Substitutions in a nanobody against a VRR-NUC domain-containing protein

The starting design is a nanobody that sits across helices and a short strand of its target, a VRR-NUC domain-containing protein. All structures and binding effects described here are computed, not measured.

Target: MALPGGKAISTVRINMAEPIIRESKVEKRCCEYAQGRGWWVSKFTAPGKKAVPDRVLIRGGIVLFIEFKRPGEEPTAQQYHRHKEMRKAGANVTWVDNFADFKNYIIAFE

Starting nanobody: DVQLQESGGGLVQAGGSLRLSCAASGSISSFDFMGWWRQAPGKEREFVARIKSGGSTLLADSVKGRFTISIDSAENTLALQMNRLKPEDTAVYYCFAYDYHSYWGQGTQVTVSS

Predicted complex (target, then binder):
Amino acid sequence: MALPGGKAISTVRINMAEPIIRESKVEKRCCEYAQGRGWWVSKFTAPGKKAVPDRVLIRGGIVLFIEFKRPGEEPTAQQYHRHKEMRKAGANVTWVDNFADFKNYIIAFE
Amino acid sequence: DVQLQESGGGLVQAGGSLRLSCAASGSISSFDFMGWWRQAPGKEREFVARIKSGGSTLLADSVKGRFTISIDSAENTLALQMNRLKPEDTAVYYCFAYDYHSYWGQGTQVTVSS
């Protein structure tokens, strides 16, 4: 069961997929929208590096890395640290917890 | 900790011009990009224009050829020059800045009368 208070925490494996499904819903809607606007969209992984953004989006030579969160949830400390490292290296990294902010962000790079 | 303050809005007749300014409390050069969004009553906030730290600009199709976005480094301000205004441009205009965190101004009203 997740503890109330802004983060989904489960101490029981009842519906362990529910927090993932909620993030997947925001992520899926955002990714479908981006694909419809001509962005190449893929999951992003970095073997040996924890807390990397969920997705990489590419269009017209622009590369964006995006972390998807449940509504009202912010990046974890590990994610914040990793995002800052990637941004220091020159990457475009953001996070979103809703579709409206996602739209505003990617349109600014089109 | 970053604050954005818009100015320059007002009432103008169709065909007229207005210049919006956005003052930032921190150095404008520290943002990945800045821009302008607008919101008309009953509508979603929509993109108008943005400028990246390297100077590259992007404008919405509905304002291309009429609006110009620029940065005044000496005054530490973002500007939006709006020419040949139409009633459809009536909206609250919001300054936006991004550096991993999103910062919005309070907005300034632009009203274009026919």

Numbering is sequential along each chain, not by an antibody scheme. The nanobody's CDR3 meets the target's strand at V93 to W95 and the helix bearing Y80, H83 and R87. CDR1 and CDR2 cover the end of another helix, at target A108 and F109. Along that helix, framework residues W37, E44 and F47 engage target N104, K103 and I107, respectively. Each trial modifies the best design so far.

Trial 1 makes K52F in CDR2, where the lysine rests against target F109. Predicted binding is improved, and F52 is carried forward. The phenylalanine meets the same partner, probably offering that nonpolar ring a better surface than a flexible, charged chain.

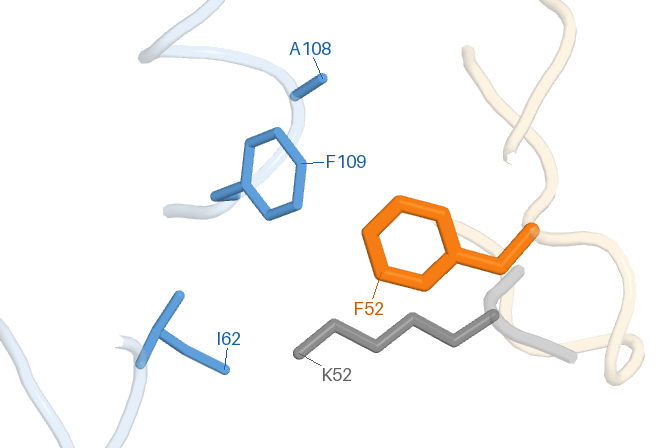
K52F beside target A108 and F109, with the old side chain gray, the new one orange and target residues blue. These views use one predicted model apiece and draw its polar contacts as dashes; the description keeps to bonds found in a majority of the models.

Trial 2 combines F33M and Y100W. F33, in CDR1, covers target A108 and F109; Y100, in CDR3, nestles among target Y80, H83, R87 and the strand, hydrogen bonding to H83. The pair is predicted to weaken binding greatly. The nanobody shifts, M33 loses F109, and W100 reaches target P75 but leaves V93 and T94. Either loss could matter.

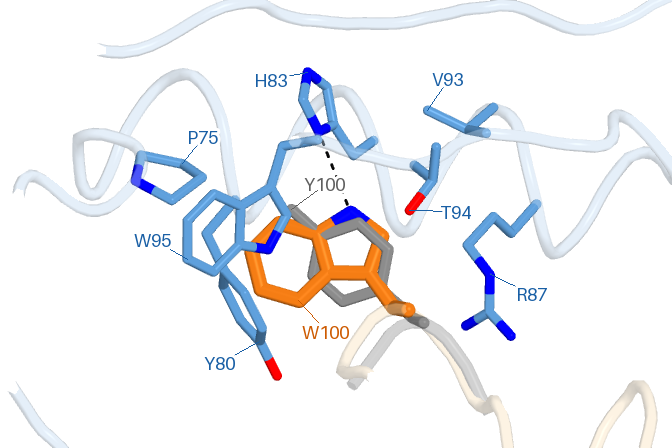
Y100W among target P75, Y80, H83, R87 and W95.

Trial 3 pairs F33Y, over target A108 and F109, with S102D in CDR3, where the serine shares a backbone hydrogen bond with target G5. Predicted binding is sharply reduced. No reliable arrangement emerges, so contacts cannot say whether the added hydroxyl or the charge is responsible.

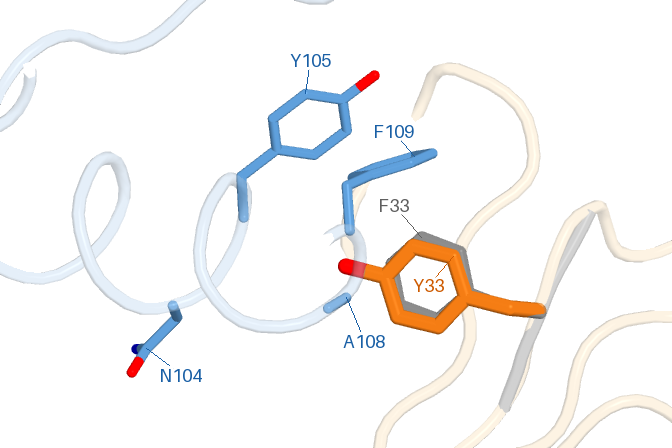
F33Y overlaid on the earlier pose, near target Y105, A108 and F109.

Trial 4 changes the same residues with F33P and S102T. This is predicted to destabilize the complex severely. The nanobody's placement becomes uncertain; proline removes the aromatic ring and may distort CDR1, though the threonine could contribute.

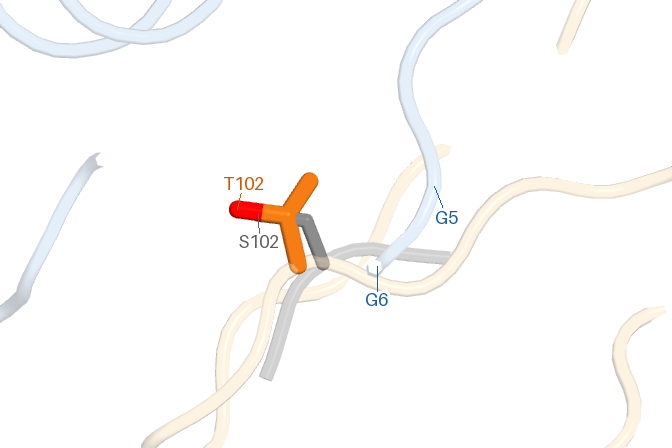
S102T near target G5 and G6.

Trial 5 makes L58I in CDR2, where the leucine leans on the target's terminal E110. It is predicted to weaken binding substantially. The nanobody shifts and isoleucine only grazes E110, perhaps because branching next to the backbone suits this position poorly.

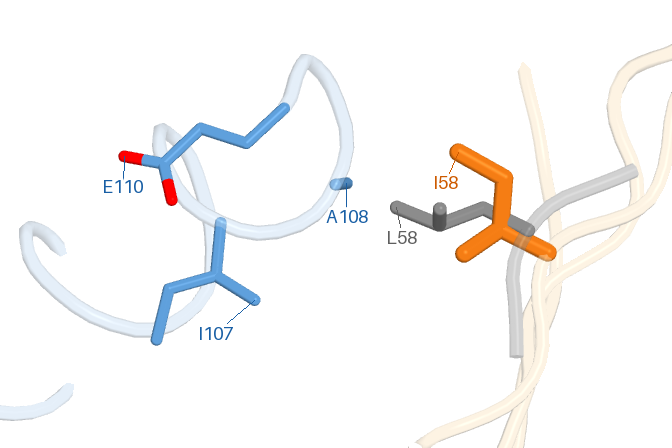
L58I beside target I107, A108 and E110.

Trial 6, Y100D, replaces the ring lying between the target's H83 helix and strand. Predicted binding is greatly reduced, with no dependable docking. A short carboxylate presumably cannot fill this largely aromatic site and is costly to remove from water.

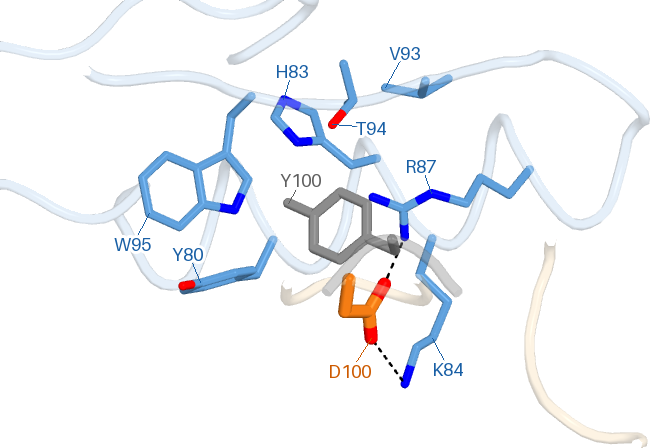
Y100D among target Y80, H83, R87 and W95.

Trial 7 joins F33H, at the target's A108 and F109 patch, to Y98F. In CDR3, Y98 hydrogen bonds to target T94 and the V93 backbone, and lies against Y105. The pair is predicted to destabilize the complex markedly, leaving its geometry unresolved. Phenylalanine lacks the hydrogen-bonding hydroxyl and histidine makes position 33 more polar; either might be the cause.

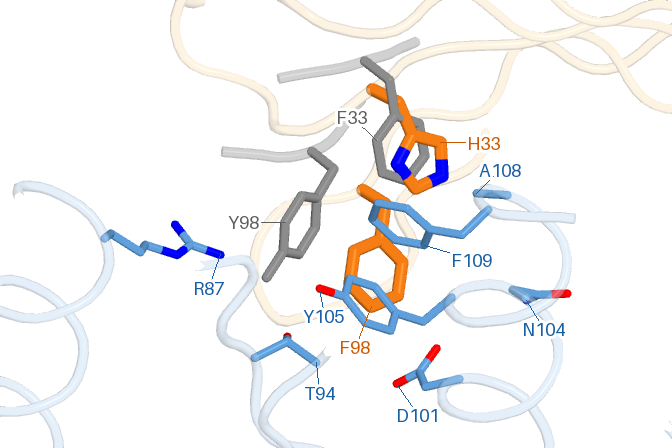
Y98F and F33H with target T94, Y105, A108 and F109.

Trial 8 makes D32E, at CDR1's salt bridge to target R87, and Y98P, at the tyrosine bonded to the target's strand. Predicted binding is much reduced. In a shifted pose, E32 meets target F109 and P98 keeps only Y105. Nanobody D99 takes over the salt bridge and Y100 reaches target P75, apparently too little to offset the lost strand bonds.

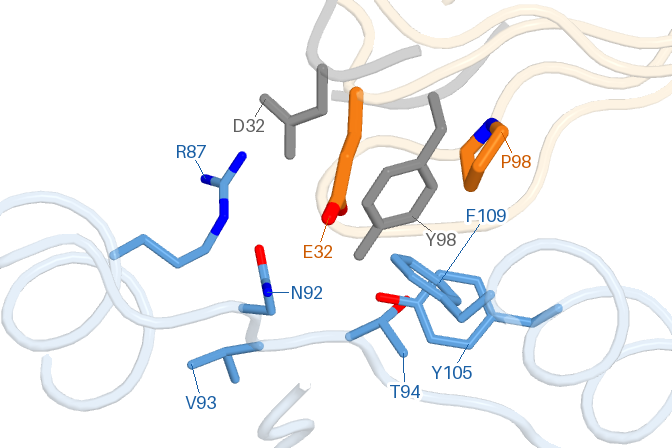
Y98P and D32E with target R87, T94, Y105 and F109.

Trial 9 is R50S in CDR2, where the arginine lies against target A108 and hydrogen bonds to its backbone. The substitution is predicted to weaken binding greatly. No convincing placement remains, and serine is probably too short to reach the helix end.

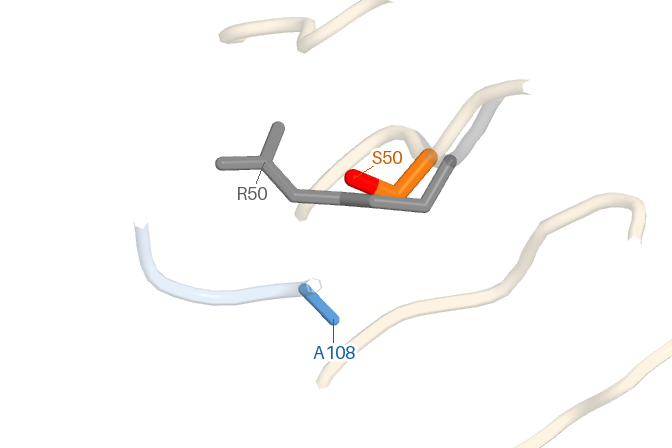
R50S beside target A108.

Trial 10 combines F33S, over target A108 and F109, with D99Y in CDR3, where the aspartate's backbone hydrogen bonds to target R87. Predicted binding falls steeply. There are no trustworthy contacts to interpret, although serine would offer far less nonpolar surface.

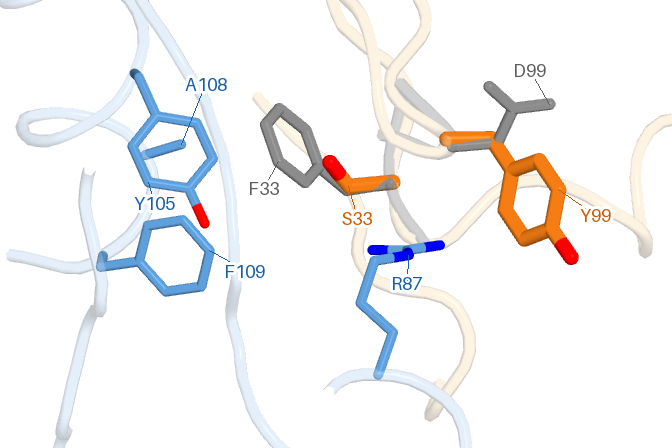
F33S and D99Y overlaid on the earlier pose, with target R87, A108 and F109.

Trial 11 makes F33I and Y100L, replacing the rings that meet target F109 and H83, respectively. It is predicted to destabilize the complex severely. The docking is uncertain, but hydrophobicity alone seems insufficient at one or both positions.

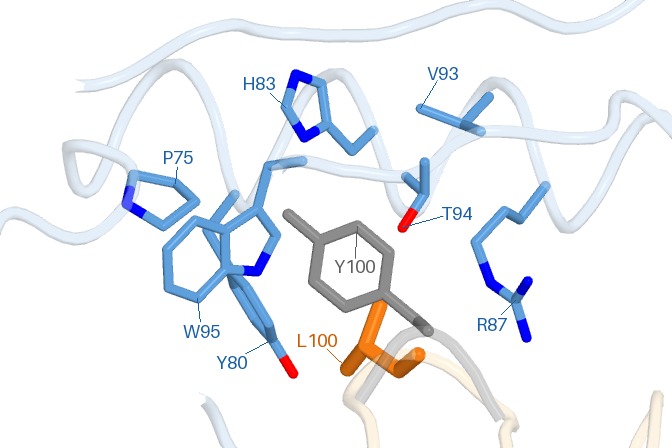
Y100L overlaid on the earlier pose, among target Y80, H83, R87 and W95.

Trial 12 couples F33H, over target A108 and F109, with L58T, beside target E110. Predicted binding is reduced. The nanobody adopts a different pose, in which H33 has no lasting contact and T58 just brushes target A108. Lost nonpolar contact at the helix end is a plausible cause.

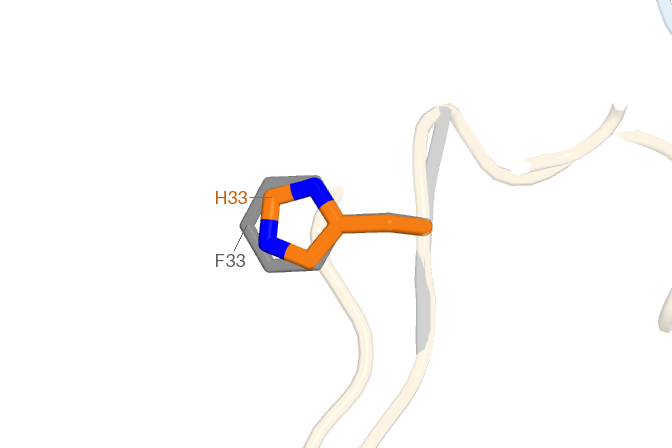
F33H with the old binder overlaid on the new pose and no target residue near enough to draw.

Trial 13 makes R50K, at the bond to target A108, and Y103R, at a CDR3 position without a steady partner. Together they are predicted to weaken binding greatly. The complex has no well-defined geometry, so contacts do not separate the two effects.

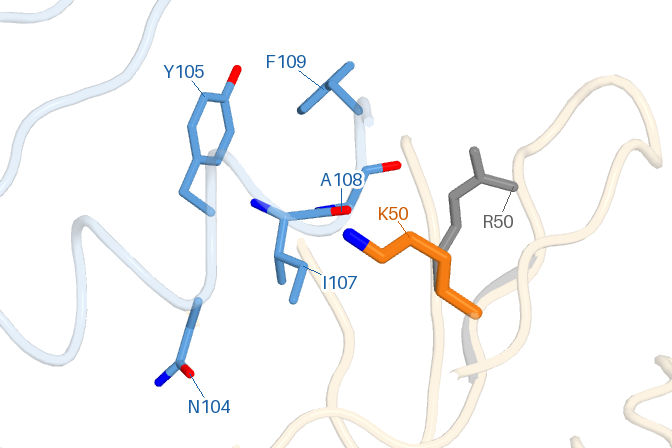
R50K overlaid on the earlier pose, near target I107, A108 and F109.

Trial 14 pairs R50K with D32E, preserving the charges that face target A108 and R87. Predicted binding is sharply reduced. E32 retains the salt bridge, but K50 loses the hydrogen bond and merely skims A108 and F109. As the nanobody shifts, its F33 leaves target A108 and its W37 trades target N104 for A108. This suggests, without isolating it, that arginine's guanidinium holds the helix in register.

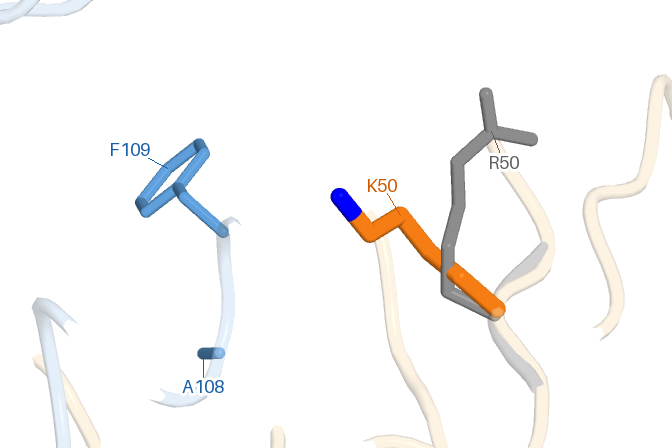
R50K near target A108 and F109, with the old binder overlaid on the new pose.

Trial 15 tests Y100L alone, between the target's H83 helix and strand. It is predicted to destabilize the complex greatly. Leucine retains only target R87, the pose moves, and nanobody Y98 loses its bond to target V93. The tyrosine thus appears both to fill its site and to position the loop.

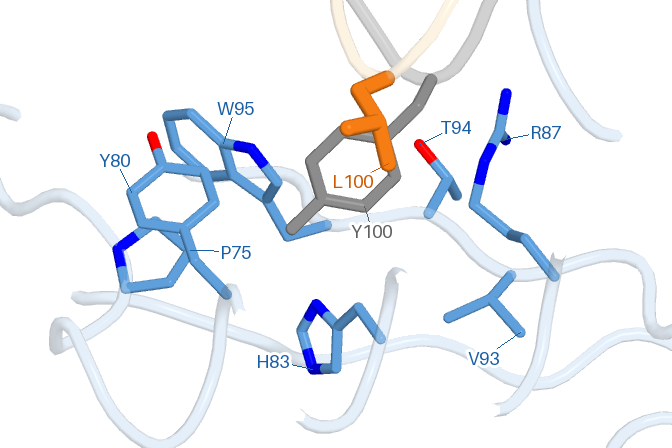
Y100L among target Y80, H83, R87 and V93.

Trial 16 combines G54S, at a CDR2 position with no steady contact, and Y98H, at the tyrosine touching target V93, T94 and Y105. The pair is predicted to strengthen binding, and both are kept. H98 gives up V93 but retains T94 and Y105. Nanobody Y100 gains target P75 and a backbone hydrogen bond to T94, while nanobody H101 bonds to target W95. The smaller ring may let CDR3 settle closer, although S54, still without a partner, could contribute indirectly.

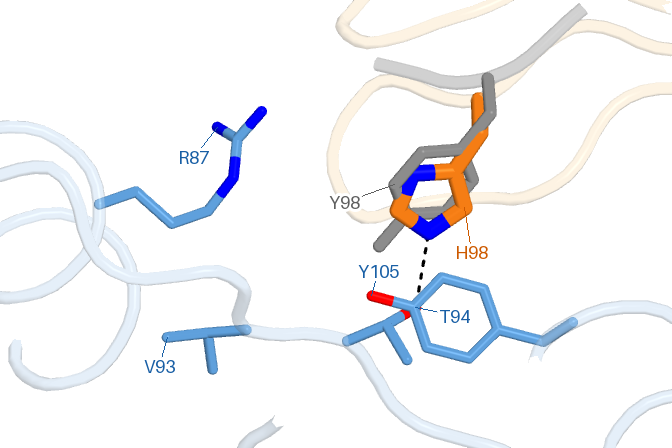
Y98H beside target V93, T94 and Y105.

Trial 17 makes D32K and Y100R, at the salt bridge to target R87 and the ring bonded to target H83. Predicted binding is greatly reduced. No reliable pose is found; both new positive charges could be repelled by R87, and the ring is lost too.

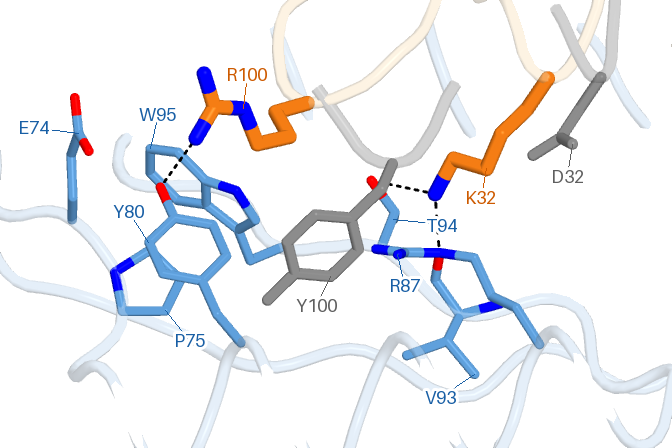
Y100R and D32K with target Y80, R87 and W95.

Trial 18 combines L58K and S102N. In the best design so far, L58 only brushes target I107, A108 and E110, and S102 has no consistent partner. The pair is predicted to stabilize the complex and is kept. K58 hydrogen bonds to the backbones of I107 and E110, while N102 grazes target D101. A long, positive side chain plausibly suits the exposed carbonyls at a helix end, though neither substitution is tested alone.

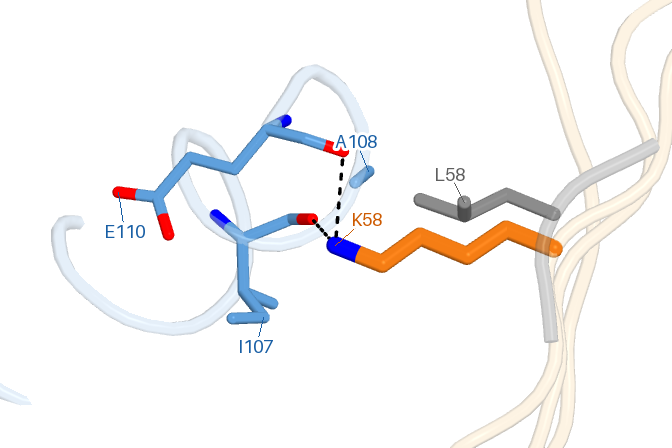
L58K beside target I107, A108 and E110.

The best design overall carries K52F, G54S, L58K, Y98H and S102N, and its predicted binding is greatly improved over the start.

Final nanobody: DVQLQESGGGLVQAGGSLRLSCAASGSISSFDFMGWWRQAPGKEREFVARIFSSGSTKLADSVKGRFTISIDSAENTLALQMNRLKPEDTAVYYCFAHDYHNYWGQGTQVTVSS

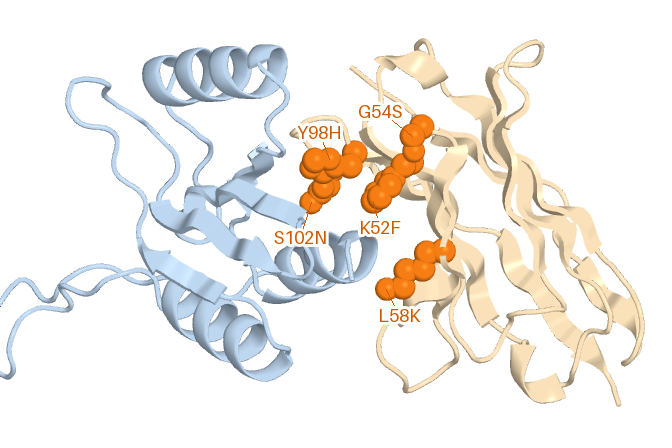
The final complex, with the target pale blue, the nanobody pale orange and side chains that differ from the start as orange spheres.

The predictions favor a binder that holds two neighboring patches. At the target's strand and H83 helix, they favor tyrosine at nanobody position 100, flanked by hydrogen-bonding histidines at 98 and 101, with D32 pairing with target R87. At the end of the target's terminal helix, they favor phenylalanines at 33 and 52 against F109, and long, positive donors, R50 and K58, reaching the backbone. Framework W37, E44 and F47 line that helix but are never varied.

The clearest things to avoid are aspartate or leucine at 100, serine at 50 and isoleucine at 58, each predicted to be very costly alone. Every variant that replaces F33 or carries K50 also has reduced predicted binding, although always alongside another substitution. Against this target, matching charge or hydrophobicity seems insufficient without the shape and reach to go with it.